Target, the DNA mismatch repair protein MutH from Actinobacillus pleuropneumoniae serotype 5b: MQLSTFSHSEDELLKKANWLAGFTLGEIAHQLNIDVPLDLRRDKGWVGQLIETALGAKAGSKPEQDFAHLGIELKTIPINHKGFPLETTFVSLAPLTQNTGITWQTSHVRHKLQKVLWIPVQGERHIPVAERHIGQPILWEPSCEQEQQLKNDWEELMEYIIFGRLNEINATLGEVLQLRPKGRNRRSLTAAVNQQGERVQSLPLGFYLRKQFTAEILQNFLRSPL

Starting design, a 74-residue minibinder: SELEELIESGNVAESVKEVARSLLARVARLKRKAERGEITEDEAGNLRAYREQLKWLVAHDFGGELPEEYEKMQ

Here is the predicted structure of the unmutated complex.
Amino acid sequence: MQLSTFSHSEDELLKKANWLAGFTLGEIAHQLNIDVPLDLRRDKGWVGQLIETALGAKAGSKPEQDFAHLGIELKTIPINHKGFPLETTFVSLAPLTQNTGITWQTSHVRHKLQKVLWIPVQGERHIPVAERHIGQPILWEPSCEQEQQLKNDWEELMEYIIFGRLNEINATLGEVLQLRPKGRNRRSLTAAVNQQGERVQSLPLGFYLRKQFTAEILQNFLRSPL
Amino acid sequence: SELEELIESGNVAESVKEVARSLLARVARLKRKAERGEITEDEAGNLRAYREQLKWLVAHDFGGELPEEYEKMQ
Repeated sequence: MQLSTFSHSEDELLKKANWLAGFTLGEIAHQLNIDVPLDLRRDKGWVGQLIETALGAKAGSKPEQDFAHLGIELKTIPINHKGFPLETTFVSLAPLTQNTGITWQTSHVRHKLQKVLWIPVQGERHIPVAERHIGQPILWEPSCEQEQQLKNDWEELMEYIIFGRLNEINATLGEVLQLRPKGRNRRSLTAAVNQQGERVQSLPLGFYLRKQFTAEILQNFLRSPL
Repeated sequence: SELEELIESGNVAESVKEVARSLLARVARLKRKAERGEITEDEAGNLRAYREQLKWLVAHDFGGELPEEYEKMQ
């Protein structure tokens, strides 16, 4: 298989993704002449970057835009021995300012989730990074029910943001979609608007998919006909 | 088979056995297609992925190993 070449079509992308399935991160990195880190603590995006490179994300001025021409978002996700996701999945930053007029239909969340290529990867810490296996790729679009769940949550969460109820936002809000801080530390502050309409500084917030929602996507094959 | 017996006799939750049974059925079906020379590239990827997941699950939750006939598939 010729890895890292540009993927011109959905079929070409899926063929590469299916070819990766069952190989280790070390085997793929070796084929691409990429060094494998001993652990991911200082290299948390490394797995996603490796898979993006292997699938032909464009090298150059627009690396993450290469799959945008297909309308496909790539998401790598760490899994346990049962195929269950070990983390929530980041979708997009929440617009803490200049959010007037944004609807579900125009939202970055909807745009990012309209078609997703999921790449599960073994993610338990006791497995050396180079020995972690790549799972079956899953090309996914939300069902009508899934989109309705996402829309309902997005609208509820955006209401907190629009009314400046920042202190009331926590990880328990939302059935399938939640807001969480997106940033490394307090030095990553960004502009937001409080309940009094005043400009304040806040940690960036991101929209994340809850693990149970993603688990339904990743384990759907268990309910498929043989 | 010995693997089927290992799965059914396992002292684990039924949901874990359901995952194991599904993975085994899929691996067995794809292995038969591969032996007949009828497997597609997509199916070959699925076979590799399901086999590794099954191997991991069997080792972790059932204390066993995947039979060598599944390990040496080309």

The binder met MutH with two helices. Helix 2 lay against the target's C-terminal Phe221, Leu222 and Leu226. Helix 3 ran from target Asn18, past His133 and Gln136, to the loop holding Asn80 and His81. All structures and changes in binding described here were computed, and none was measured. Each mutant was built on the best design so far, called the baseline, and compared with it.

## Mutant 1: R26A, E52K

Binder Arg26 hydrogen-bonded to the target backbone at Phe221 and Ser224, and binder Glu52 to target His133. With R26A and E52K, the binder was predicted to bind less tightly. Ala26 made no lasting contact, while Lys52 stayed against target His133 but bonded to the Gly22 backbone instead. Either replacement could have been responsible.

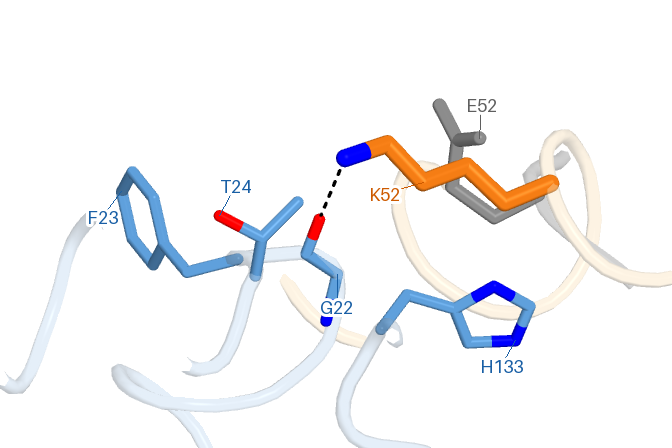
E52K near target Gly22 and His133, with the old side chain gray, the new one orange and target residues blue. Here and below, any dashes link polar atoms that lie close in one sampled model; only those that persist from model to model count as bonds in the text.

## Mutant 2: D42E, D61E

These replacements lengthened binder Asp42 and Asp61, which hydrogen-bonded to target Asn18 and His81, respectively. Per the model, they probably left recognition of MutH intact, and the baseline stayed. Both bonds survived, and Glu61 added a salt bridge to target Lys82. Losses elsewhere, including the contacts of binder Gln53 and Leu57 with His81, may have offset that gain.

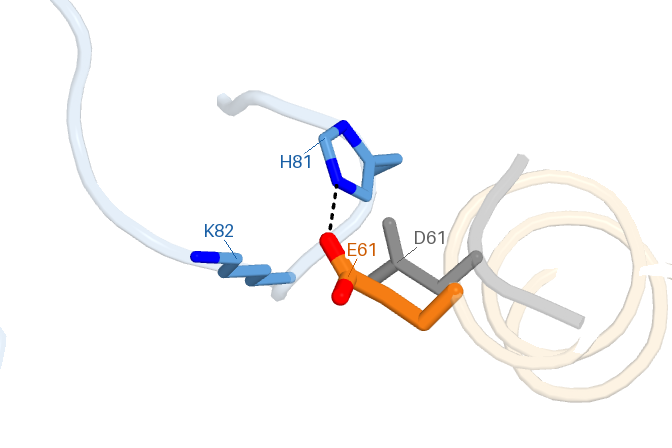
D61E beside target His81 and Lys82.

## Mutant 3: R26A, N46D

Binder Arg26, bonded to the target's C-terminal backbone, again became alanine, while binder Asn46, bonded to target Gln136, became aspartate. After both replacements, the modelled binder likely bound as before, and neither was kept. It sat differently, however, with Asp46 bonding to target Asn18 and Ala26 only grazing Leu226. The tie therefore said little about the arginine's value in the original arrangement.

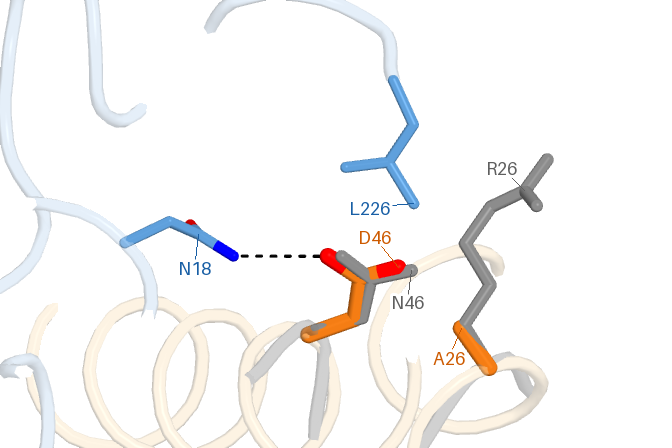
R26A and N46D near target Asn18 and Leu226, with the old binder overlaid on the new pose.

## Mutant 4: E52T, Q53D, H60G

All three binder residues made hydrogen bonds to MutH: Glu52 to His133, Gln53 to the Asn80 and His81 backbone, and His60 to His81. With the three replacements, predicted binding was far weaker. The binder could not be placed reliably. Shorter side chains may have fallen short of their partners, and glycine may also have destabilized the helix.

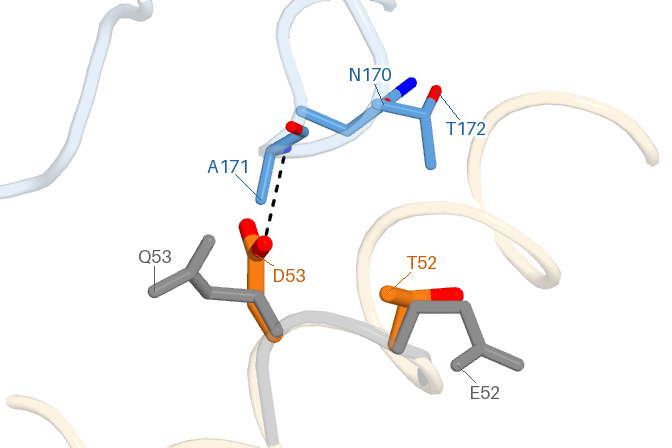
Q53D and E52T with target Asn170, Ala171 and Thr172, the old binder overlaid on the new pose.

## Mutant 5: S22N, G45T

Binder Ser22 rested on target Leu222, and binder Gly45 just brushed target Asn18 and Ala21. Per the model, S22N with G45T probably impaired recognition severely. No dependable complex emerged. One plausible reading is that a branched side chain at position 45 did not fit where helix 3 passed close to MutH.

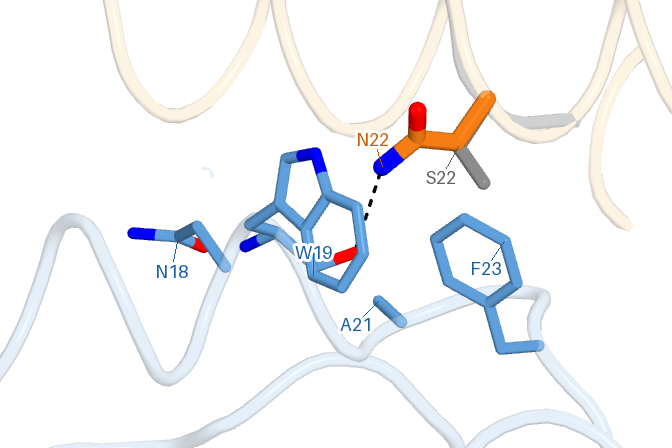
S22N with target Asn18, Trp19, Ala21 and Phe23, the old binder overlaid on the new pose.

## Mutant 6: D42N, N46Q

Binder Asp42 hydrogen-bonded to target Asn18, and binder Asn46 to target Gln136. After D42N and N46Q, the binder was expected to bind far tighter, and this became the baseline. Asn42 and Gln46 touched the same partners, yet both hydrogen bonds were gone, so the contacts did not explain the gain. Removing a charge can make a side chain cheaper to bury, and glutamine suits a helix better than asparagine, but neither effect was isolated.

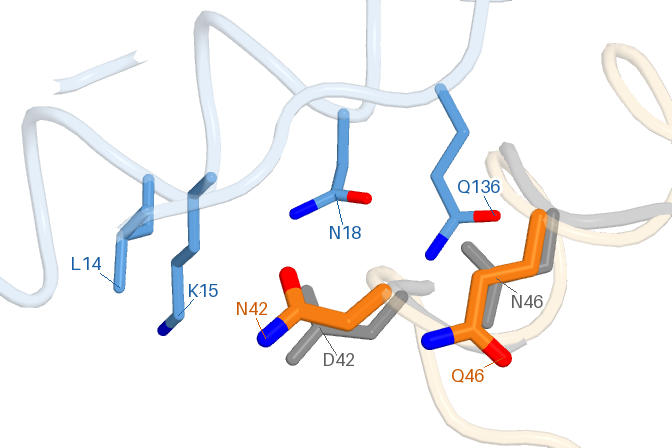
N46Q and D42N near target Leu14, Lys15, Asn18 and Gln136.

## Mutant 7: Q53I, H60L

Hydrophobic side chains replaced binder Gln53, which bonded to the target backbone at Asn80 and His81, and binder His60, which also bonded to His81. With this pair, the modelled binder appeared to bind far less tightly. Its position on MutH became uncertain. Neither new side chain could hydrogen-bond, which may have left polar groups on the target loop unsatisfied.

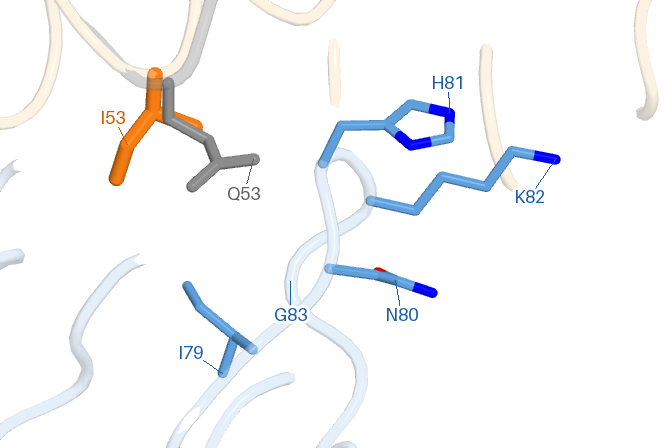
Q53I beside target Asn80, His81 and Lys82.

## Mutant 8: W56F, H60V

Binder Trp56 nestled among target Ile79, Asn80, His81, Gln122, Glu124 and Ile127, while binder His60 bonded to His81. Per the model, W56F with H60V probably impaired recognition greatly. Phe56 reached only target His133, and Val60 touched His81 without a hydrogen bond. The smaller ring apparently could not span the surface that the indole had covered, though the valine may have contributed.

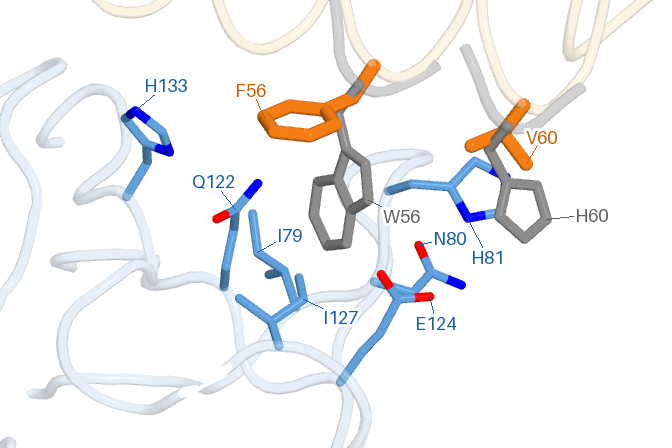
W56F and H60V among target His81, Gln122, Ile127 and His133.

## Mutant 9: V16Y, N42T, D61W

Binder Val16 touched target Lys82, Asn42 touched target Asn18, and Asp61 bonded to target His81. After the three replacements, the binder was predicted to bind much more loosely. Tyr16 added target Phe84 and Thr42 kept Asn18, but Trp61 found no stable partner, and helix 2 lost packing against target Phe221 and Leu222. Those losses probably outweighed the additions, which included a salt bridge from binder Glu41 to target Lys15.

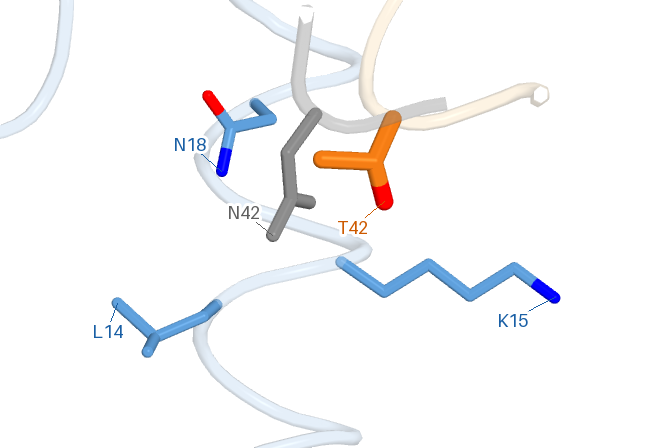
N42T near target Leu14, Lys15 and Asn18.

## Mutant 10: R26W, G45L, E52V

Binder Arg26 held the target's C-terminal backbone, Gly45 skimmed target Asn18 and Ala21, and Glu52 bonded to target His133. With all three made hydrophobic, computed binding was far weaker. There was no trustworthy arrangement to inspect. Crowding at position 45 would agree with mutant 5, although a bulky tryptophan or a valine in the helix could also have hurt.

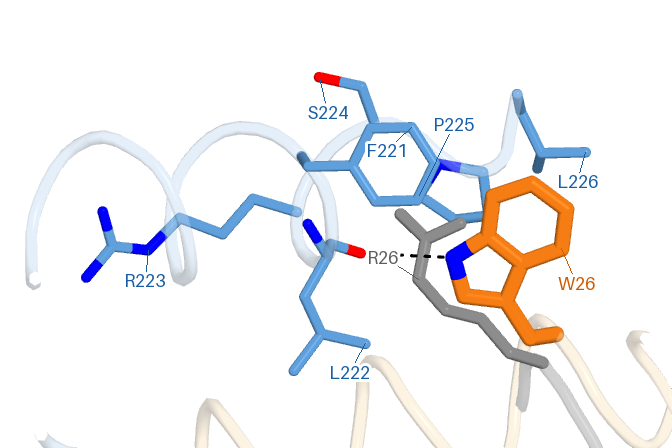
R26W beside the target stretch from Phe221 to Leu226.

## Mutant 11: L23K, W56L

Binder Leu23 lay on target Phe221, and binder Trp56 covered the target patch around His81 and Gln122. Per the model, L23K with W56L probably did serious harm to recognition. The binder shifted, bringing Lys23 to the target's Ser224 backbone and Leu226, and Leu56 to target Ile79, Gly83 and Leu222. This suggested that one or both original side chains had helped set its orientation.

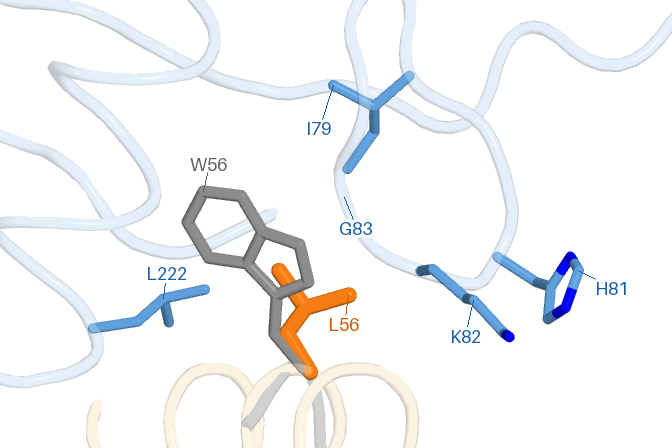
W56L near target Ile79, Gly83 and Leu222, with the old binder overlaid on the new pose.

## Mutant 12: V19L, W56N, H60Q

Binder Val19 touched target Leu222, while binder Trp56 and His60 both engaged the target's His81 loop. After these replacements, the modelled binder likely bound more loosely. Leu19 moved to target Lys82 and Gln60 preserved the His81 hydrogen bond, but Asn56 hardly reached target His81 and Gln122. Losing the tryptophan's broad packing seemed the likeliest cause.

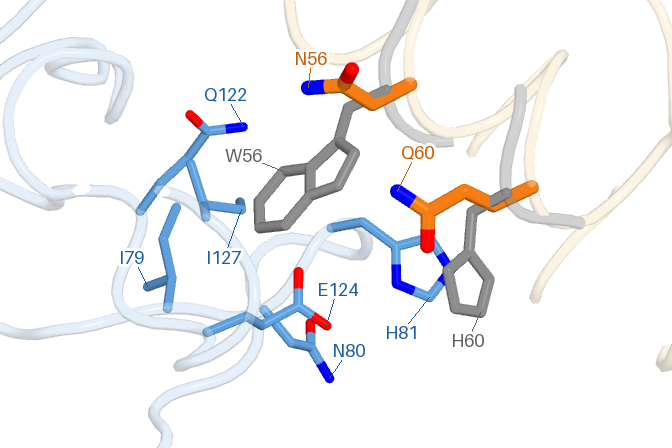
W56N and H60Q near target Asn80, His81, Gln122 and Ile127.

## Mutant 13: S22N, R26H, E52F

Binder Ser22 touched target Leu222, Arg26 bonded to the target backbone at Phe221 and Ser224, and Glu52 bonded to target His133. With these replacements, the binder was predicted to bind more tightly, and all three entered the baseline.

Asn22 stayed on target Leu222, His26 bonded to that residue's backbone and leaned on Leu226, and Phe52 lay against target Gln122 and His133. Binder Tyr50 also reached Leu222, and binder Asp61 formed a salt bridge with target Lys82. Aromatic packing and a refitted helix 2 may both have helped. The presence of S22N here pointed to G45T as the likelier problem in mutant 5.

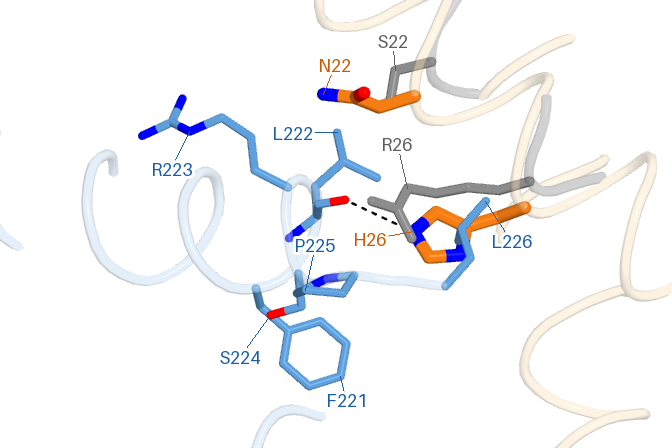
R26H and S22N beside target Phe221, Leu222, Ser224 and Leu226.

## Mutant 14: G45I, R48L, D61L

Binder Gly45 sat close to target Asn18 and Ala21, Arg48 bonded to the target backbone at Trp19 and Ala21, and Asp61 engaged target His81 and Lys82. Per the model, replacing them probably impaired recognition severely. No convincing placement was found. The mutant removed polar links at two sites and again added bulk at position 45, any of which could have mattered.

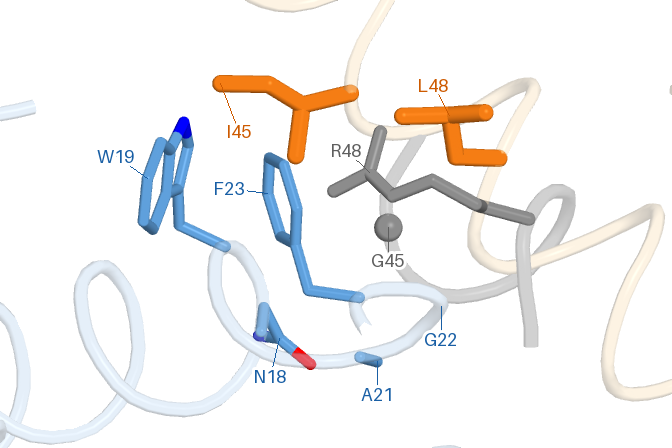
R48L and G45I near target Asn18, Trp19, Ala21 and Phe23.

## Mutant 15: R29Y, Q46V, H60N

Binder Arg29, Gln46 and His60 rested against target Leu226, Gln136 and His81, respectively. After the replacements, the binder was expected to bind much as before, so the baseline stood. Each new side chain kept the same partner, suggesting some tolerance at these positions. Extra contacts, including a salt bridge from binder Glu18 to target Arg223, brought no evident benefit.

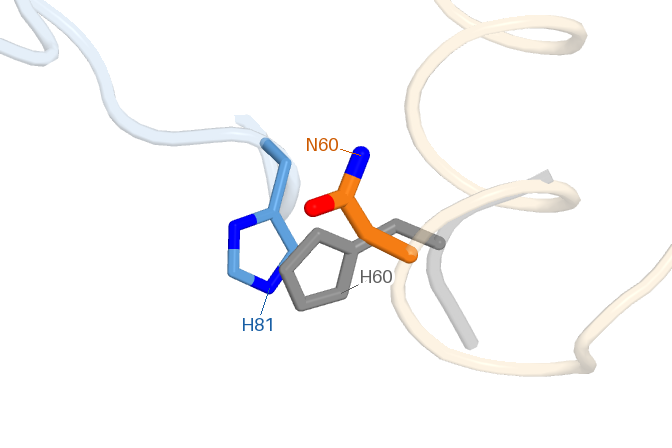
H60N beside target His81.

## Mutant 16: A44I, H60E

Binder Ala44 had no persistent contact with MutH, and binder His60 touched target His81. With A44I and H60E, the modelled binder appeared to bind more tightly, and it became the baseline. Ile44 still lacked a partner and Glu60 still touched His81. Binder Asp61 gained packing on His81, while binder Trp56 lost target Ile79. These small shifts offered no clear explanation, though extra negative charge may have suited the loop carrying target Lys82.

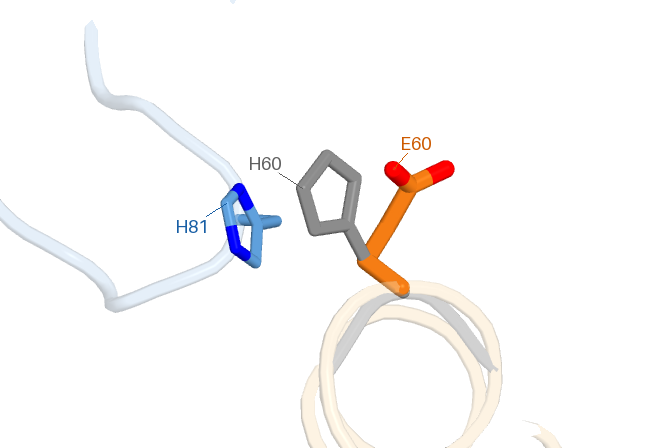
H60E beside target His81.

## Mutant 17: N22I, L57D

Binder Asn22 lay against target Leu222, and binder Leu57 against target Lys82. Per the model, N22I with L57D probably impaired recognition. Ile22 kept Leu222 and added target Arg223, but Asp57 only brushed target His81, and binder Val16 and Tyr50 lost contacts. The new acid made no salt bridge with Lys82, so it may have given up leucine's packing for nothing.

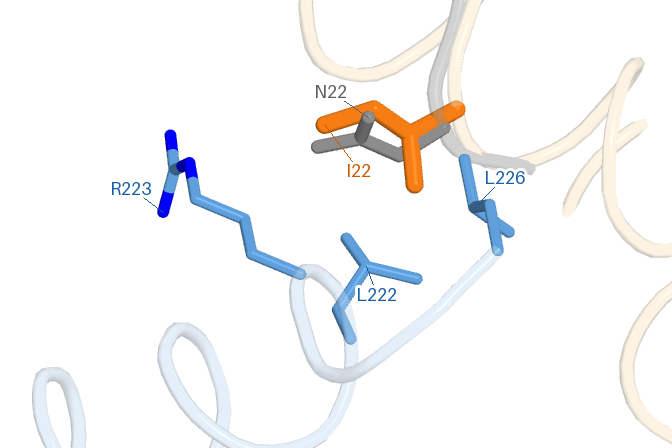
N22I near target Leu222, Arg223 and Leu226.

## Mutant 18: A25F, N42S, A49L

Binder Ala25 had no regular partner, Asn42 touched target Asn18, and Ala49 fitted against target Ala21 and Gly135. After the three replacements, the binder was predicted to bind far more loosely. Its placement was unresolved. Leucine may have been too large for the space at position 49, although the other replacements could not be ruled out.

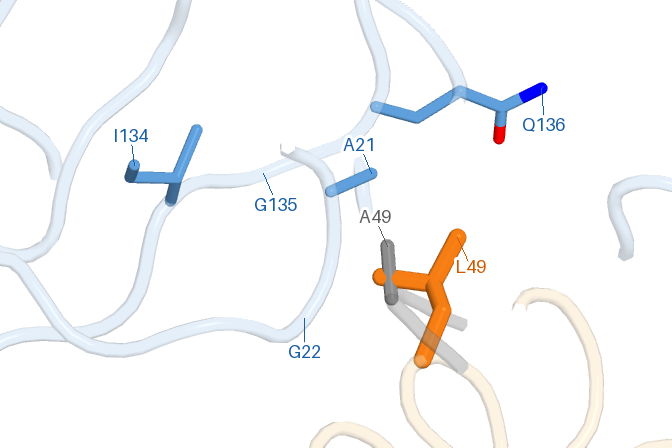
A49L near target Ala21, Gly135 and Gln136.

## Mutant 19: W56R, E60R

Binder Trp56 contacted target Asn80, His81, Gln122, Glu124 and Ile127, and binder Glu60 touched His81. With arginine at both positions, computed binding was far weaker. No well-defined complex formed in the model. Losing the indole fitted the earlier results at position 56, and positive charge near target Lys82 may have added repulsion.

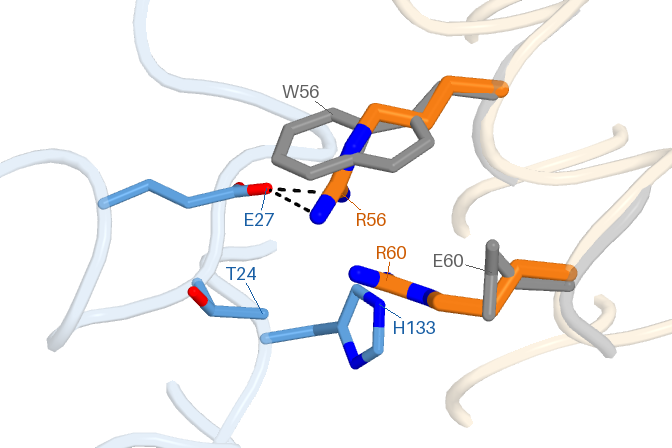
W56R and E60R with target Thr24, Glu27 and His133, the old binder overlaid on the new pose.

## The final design and what the predictions favored

The best design was mutant 16: SELEELIESGNVAESVKEVARNLLAHVARLKRKAERGEITENEIGQLRAYRFQLKWLVAEDFGGELPEEYEKMQ

It carried S22N, R26H, D42N, A44I, N46Q, E52F and H60E. Its interface was modelled with confidence, and it was predicted to bind far more tightly than the starting design.

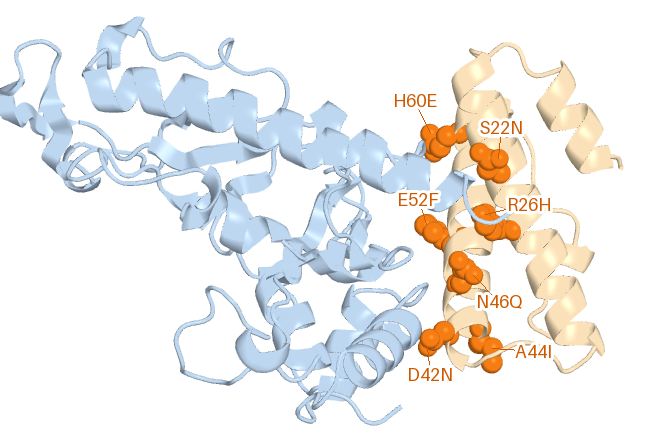
The whole final complex, with MutH pale blue, the binder pale orange and side chains that differ from the start as orange spheres.

The predictions favored an aromatic center on binder helix 3, with Trp56 spanning the target from His81 to Ile127 and Phe52 against target Gln122 and His133. Every mutant lacking Trp56 fared worse, although each carried other replacements too. Toward target Asn18 and Gln136, they favored the neutral amides Asn42 and Gln46, small residues at binder positions 45 and 49, and Arg48 bonding to the target backbone. At target His81 and Lys82, the preferred binder combination was hydrophobic Leu57 with acidic Glu60 and Asp61. On helix 2, binder Asn22, Leu23 and His26 gathered around target Leu222.

The changes to avoid, all inferred from combined replacements, were bulk at binder positions 45 and 49, loss of the indole at 56, aspartate at 57, and hydrophobic residues in place of Arg48 or Asp61. Binder Gln53 also deserved caution: it had no steady contact in the final complex, but both mutants that replaced it were predicted to bind far more weakly.